A glutamate lies beside a patch of leucine, valine and isoleucine side chains on the β-sheet of the target, placing a negative charge next to an oily surface. The target is the BMC domain of EutK, a bacterial microcompartment shell protein from Escherichia coli, and the binder is a 92-residue miniprotein.

Target sequence: ALGLLEVDGMVAAIDAADAMLKAANVRLLSHEVLDPGRLTLVVEGDLAACRAALDAGCAAAMRTGRVISRKEIGRPDDDTQWLVT

Starting binder: DRVRTVRSPEAARELAALGERFLAARGRPSAELVALLKSALEKYGFRDAARADELQVDSTETVDGYRKFIFIARRKEAGRPRLDIIDVRVPN

Co-folded model of the target and the binder:
């Protein structure tokens, strides 16, 4: 599964990324170019881990910036979530 | 494994249009649609994603009124799974 968190503000993005990695067993995908204004953070792990990471990341991001979007994306093979694409 | 944000308005519009067609196909895009998306990805410099074994598209809306498409490209490279995420935003 993937967890996606779009954050407005560089400090908020750093804080969110740190919080996500500390809260759950997920790995953070790297970015080719860091955009100083807006960034979509992407983590990979099982669905429960992604949800926990997103909850923690959102809370951290809202202290110093804004959360623009959040999304969990399941894998149909792993979770039988064939209704979500 | 990497995340890239599409910066070109032209690329964003073309990829978003293809993304919408992918979503409409509900996980069963035609071979022609897959080929069109791969061609567009290669044209705009996402060559690794264009070589994906599996392409998935998802979307969401942002709090500031944009539609966001997320392209997920899964491939194997020397037997290892690789993941490319292409992030596209267009006005809603």

That glutamate, target E6, begins in salt bridges with binder K68 and R89. Nearby, binder I70, I72 and I85 cover target L2, L4, V42 and I73, while binder V3 and V63 make hydrogen bonds from backbone to backbone across the interface. All structures and effects described here come from computation, and none has been measured experimentally. Each step alters the parent, meaning the best design so far, and is compared with it. Changes always refer to binder residues.

The first step makes S59W+K68R+I70L+L83K, and predicted affinity decreases. Binder R68 keeps the salt bridge to target E6, and binder L70 still rests on target L4 and I73. Position 83 gives up its packing against target L29 for a salt bridge to target E44, close to the like charge of target R27. That may be a poor trade, but its effect cannot be separated from the other changes.

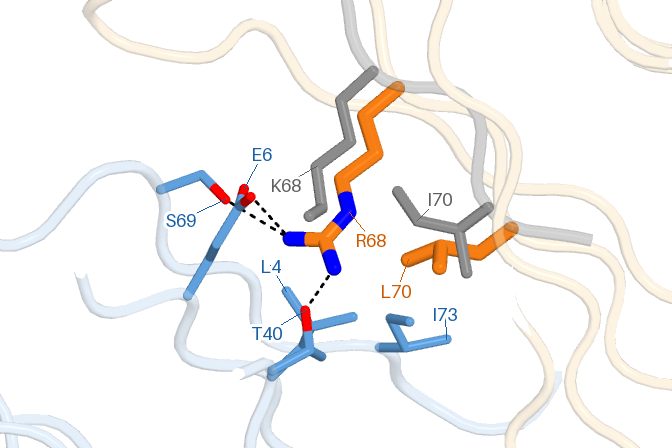
K68R and I70L are shown with target L4, E6, T40, S69 and I73, with old side chains in gray, new ones in orange and target residues in blue. Only one of the repeated predictions is pictured each time, with dashes for its possible hydrogen bonds; the text goes by what most predictions agree on, which may be fewer bonds.

With T62M, predicted binding is weaker. Methionine lies against target I68 as threonine does, but the neighbouring binder V63 loses both its backbone hydrogen bond and its packing with I68. The longer side chain probably unsettles the adjoining loop.

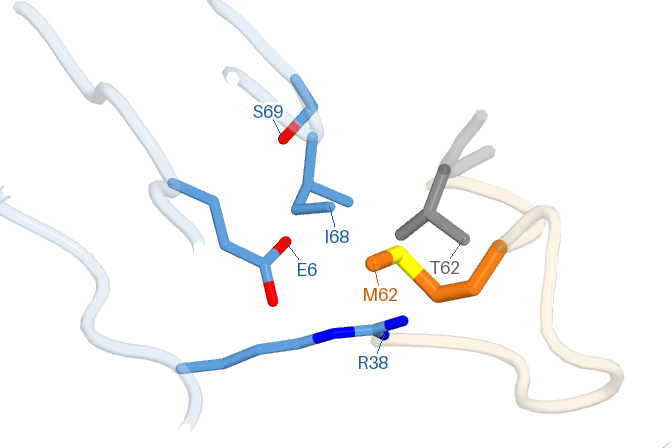
T62M is shown with target E6, R38, I68 and S69.

D1Q+E61D increases predicted affinity slightly and gives a new parent. At binder position 1, a hydrogen bond replaces the salt bridge to target R27, and the backbone hydrogen bond to target S30 remains. Either acid at position 61 only grazes target S69. These contacts offer no clear reason for the small gain.

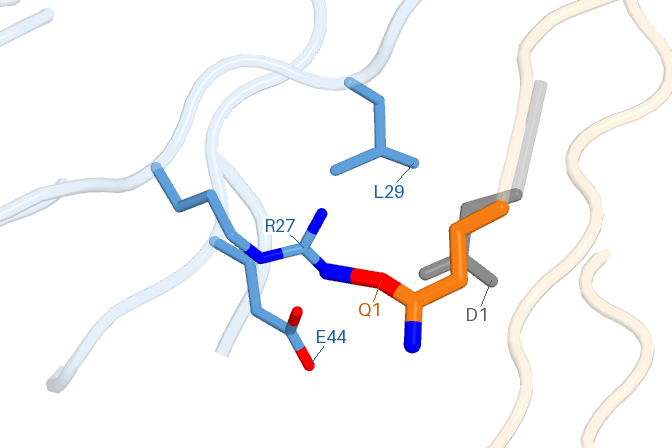
D1Q is shown near target R27, L29 and E44.

Predicted affinity decreases with D53M. The aspartate hardly reaches target W82 and L83, whereas the methionine bonds through its backbone to target T85. Elsewhere, however, binder Q56 loses its hydrogen bond to target G74, and target I68 loses its packing with binder T62 and its backbone bond to binder V63. The losses appear to outweigh the new attachment.

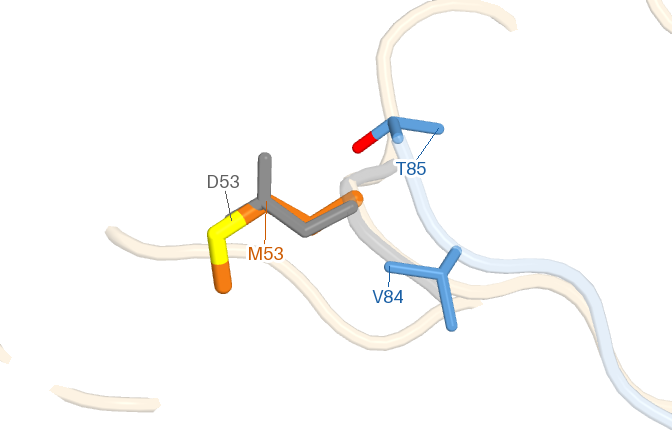
D53M is shown beside target V84 and T85.

V63A makes predicted binding stronger and is carried forward. In this binder loop, alanine preserves the backbone bond and packing with target I68 and adds a backbone hydrogen bond to target R66. Binder K68 also gains a hydrogen bond to target S69, although binder V3 loses contacts. Removing the branched valine may let the loop settle more comfortably against the target strand.

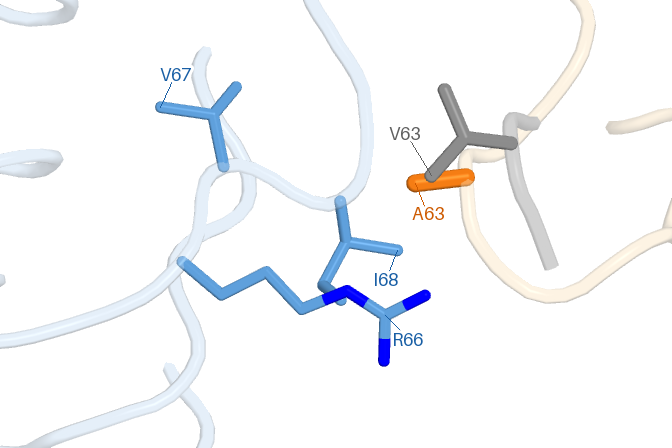
V63A is shown with target R66, V67 and I68.

After Q1S, predicted affinity is essentially unchanged, and the parent stays. Glutamine and serine both merely brush target L29 and S30, so this terminal side chain seems to have little to lose.

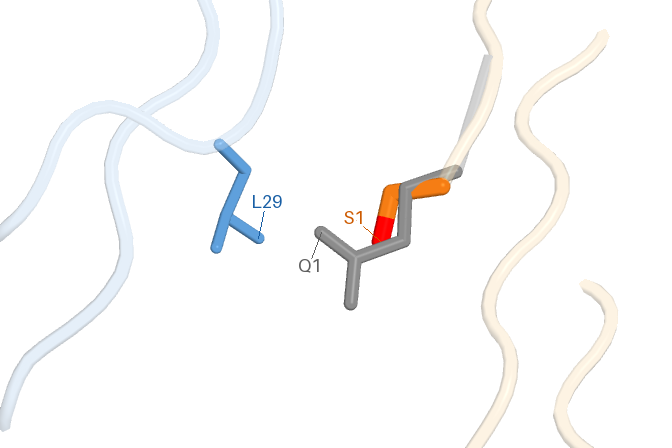
Q1S is shown next to target L29.

The pair Q1S+K68L gives weaker predicted binding. Leucine, on the binder's third strand, reaches target L4 but cannot reproduce the lysine's salt bridge to target E6 or its hydrogen bond to target S69. Since Q1S alone is neutral, K68L is the likely cause in this setting.

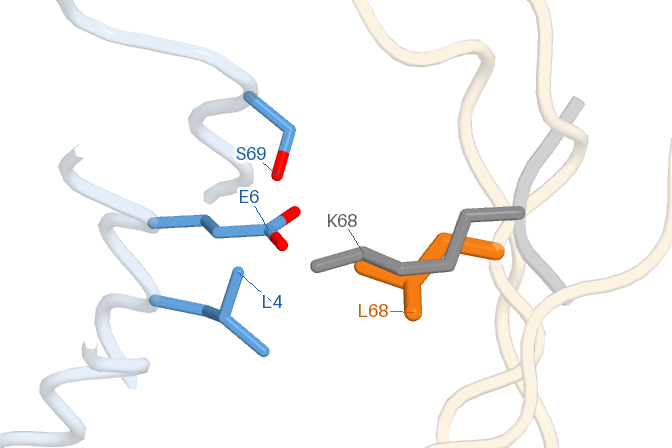
K68L is shown with target L4, E6 and S69.

Q1S+R2S+R4Q+K68L leaves predicted binding about the same and is not kept. Position 68 again loses its polar contacts, while binder S2 skims target S30 and binder Q4 retains a backbone hydrogen bond to target E32. Comparison with the previous step suggests that R2S and R4Q together offset the cost of K68L, though their own contacts do not show how. The lysine thus appears useful without being indispensable.

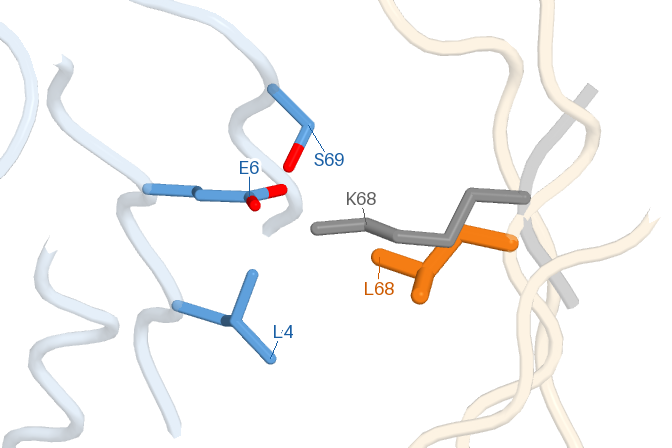
K68L is shown in this combination among target L4, E6 and S69.

Predicted affinity holds level with R4K+A35D+S59E+A63D, so the parent remains. Binder D63 keeps its hold on target I68 and exchanges the backbone hydrogen bond to target R66 for a salt bridge. Position 4 loses its bond to target E32, position 59 keeps its backbone bond to target K71, and position 35 stays off the interface. A new ion pair need not bring a net gain.

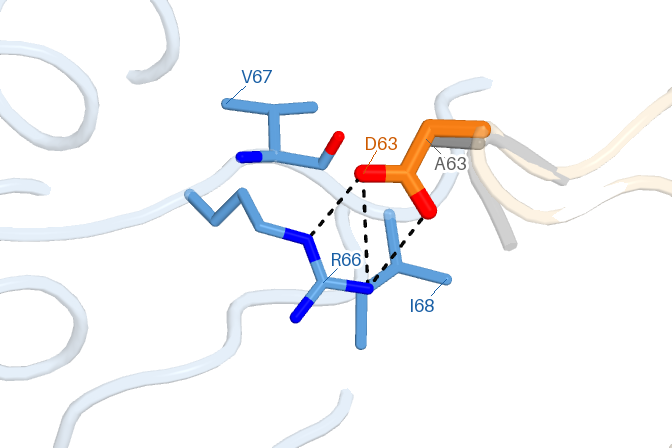
A63D is shown beside target R66, V67 and I68.

With R2S+R4Q+R26E+D87L, predicted binding is slightly stronger, and all four changes enter the parent. On the binder's fourth strand, L87 settles against target T40, which the aspartate scarcely meets. Binder S2, Q4 and E26 make little or no contact. Leucine plausibly suits the rim of the hydrophobic patch better than a carboxylate does, but the other changes may share the credit.

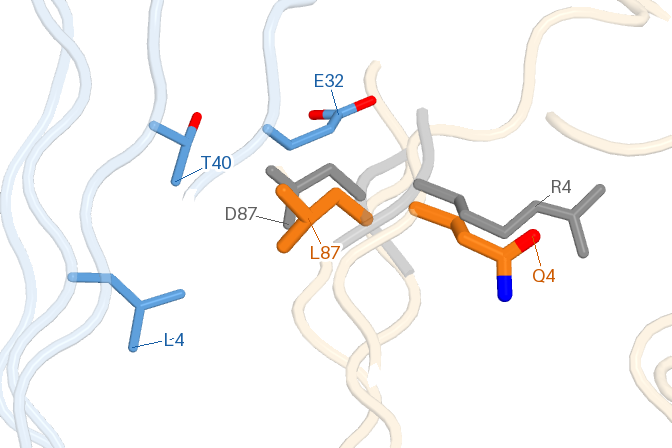
D87L and R4Q are shown with target L4, E32 and T40.

T60V increases predicted affinity and is retained. Threonine at this position on the binder's second strand sits only loosely by target S69, R70 and K71, whereas valine fits against S69 and K71. The two side chains have nearly the same shape, so the gain probably comes from replacing a hydroxyl with a methyl group. Even a charged residue such as lysine offers a hydrocarbon stem for nonpolar contact.

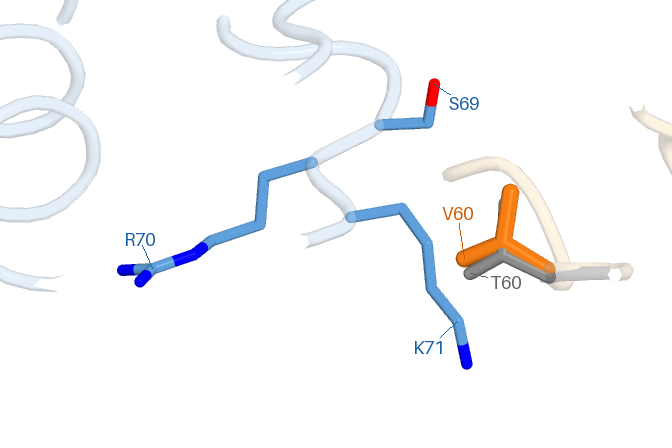
T60V is shown with target S69, R70 and K71.

For Q4T+A31P+A63E+K68V, predicted binding is weaker. Binder E63 gains a salt bridge to target R66, but binder V68 has no lasting contact, forfeiting the bonds to target E6 and S69. Binder T5 also loses its hydrogen bonds to target E32. These losses are plausible causes, as is the proline placed in the binder's second helix, although it makes no steady contact with the target.

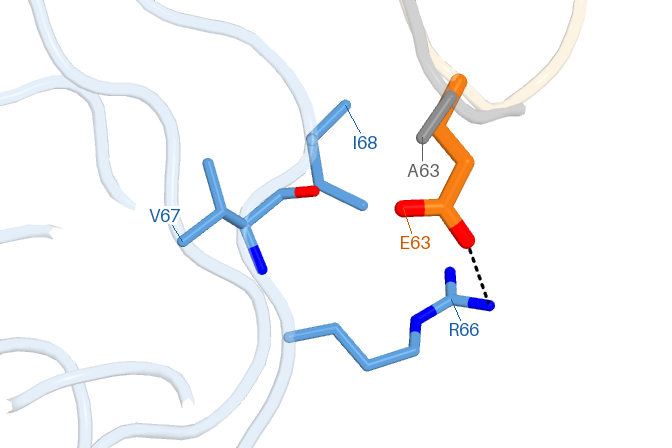
A63E is shown near target R66, V67 and I68.

A decrease in predicted affinity follows R7W+A63V+R74Q+I85M. Binder W7 leans on target L34 instead of bonding to its backbone, binder Q74 replaces a like-charge encounter with target R75 by a hydrogen bond, and binder M85 reaches target L4 as well as V42. Against these apparent gains, binder E54 loses its salt bridge to R75. The step also reverses the favorable V63A, which may explain part of the decline.

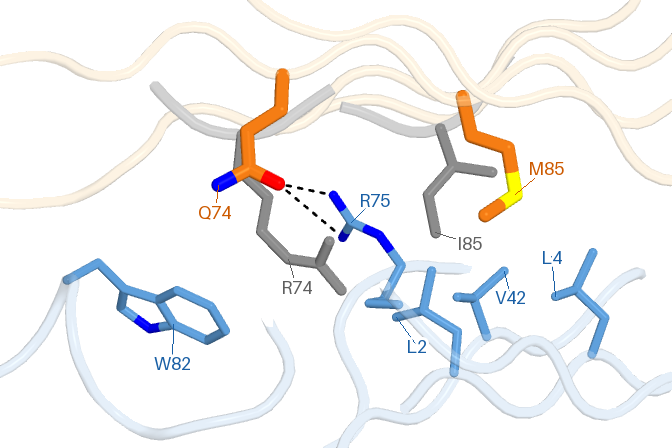
I85M and R74Q are shown with target L2, L4, V42, R75 and W82.

Q1F+T5N+K38F+R89Y yields weaker predicted binding. The new rings all find partners: binder F1 meets target L29, S30 and V42, binder F38 meets target W82, and binder Y89 hydrogen bonds to target E6. Meanwhile, position 5 shifts its hydrogen bonding from target E32 to D35, and binder D58, V60 and T62 lose packing along the target strand bearing S69 and I73. The added contacts seem not to repay this loosening.

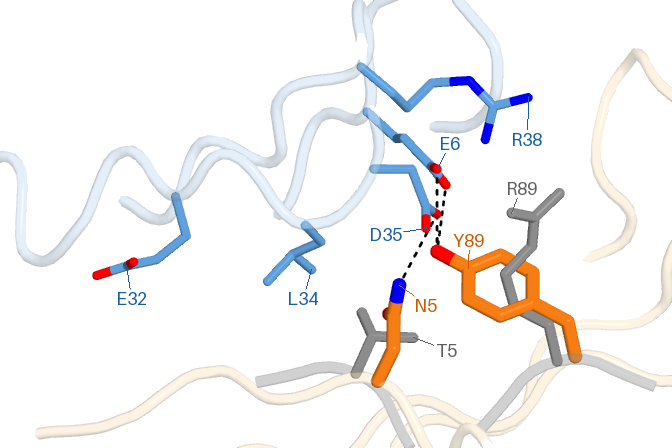
T5N and R89Y are shown with target E6, E32, L34, D35 and R38.

Predicted affinity decreases sharply with S59Y+I70W. Binder Y59 keeps the backbone bond to target K71, and binder W70 touches the same target L4, K71 and I73 as the isoleucine. Yet the binder shifts on the target, breaking the links from binder T5 to target E32 and from binder E54 to target R75. Tryptophan is probably too bulky for this central position, though the tyrosine may contribute.

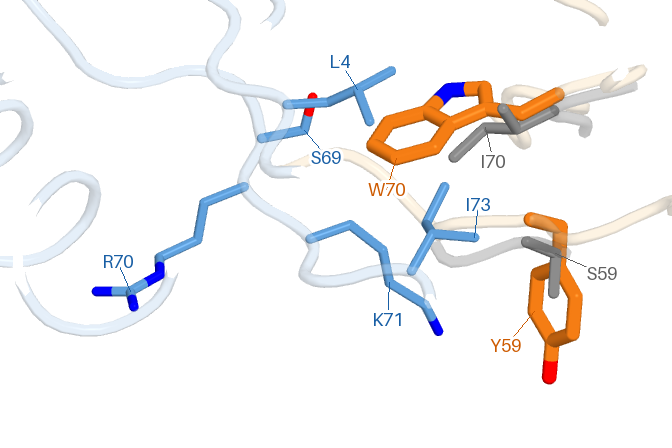
I70W and S59Y are shown with target L4, S69, R70, K71 and I73.

With R7Y+P29F+Q56S+R74Q, predicted binding is much weaker. Position 56 leaves the backbone of target G74 for target Q81 and W82, binder F29 meets target L83, and binder Y7 trades a bond to the backbone of target L34 for packing on it and a bond to target E32. Binder Q74 again hydrogen bonds to target R75, and again the salt bridge from binder E54 disappears. Disturbing the contacts with this target loop may be costly, but no single change is isolated.

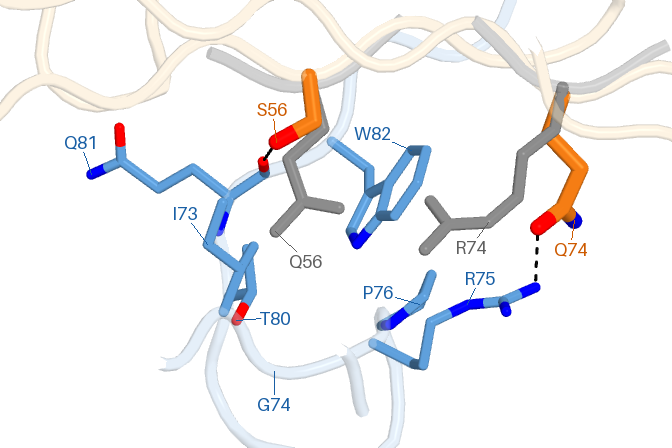
Q56S and R74Q are shown with target I73, G74, R75, Q81 and W82.

The best design overall is the parent established by T60V. It carries D1Q+R2S+R4Q+R26E+T60V+E61D+V63A+D87L, its interface is modelled with confidence, and its predicted binding is far stronger than that of the starting binder.

Final binder: QSVQTVRSPEAARELAALGERFLAAEGRPSAELVALLKSALEKYGFRDAARADELQVDSVDTADGYRKFIFIARRKEAGRPRLDIILVRVPN

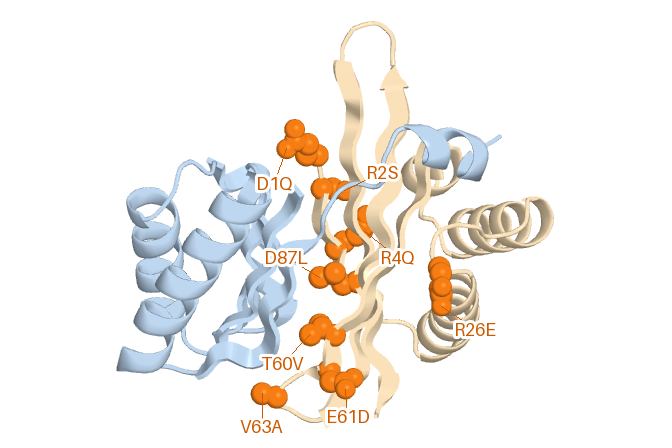
The final complex is shown with the target in pale blue, the binder in pale orange and the side chains that differ from the start as orange spheres.

Against this target, the predictions favor medium-sized aliphatic side chains over the sheet. Binder I70, I72, L83, I85 and L87 cover target L2, L4, T40, V42 and I73. The clearest gains lie along the target strand from I68 to K71, with valine at binder position 60 and a small alanine at position 63, whose backbone bonds to I68.

Around this core, the favored design pairs binder K68 with target E6, and binder E54, D58 and D64 with target R75, K71 and R38, respectively. Binder T5 and Q56 add hydrogen bonds to target E32 and G74, although most of these polar contacts are not tested singly. The predictions disfavor methionine at binder position 53 or 62 and uncompensated loss of the lysine at 68. Combined changes also argue against large rings at positions 59 and 70 together, and against gaining peripheral contacts at the expense of those already holding the target's strands and its R75 loop.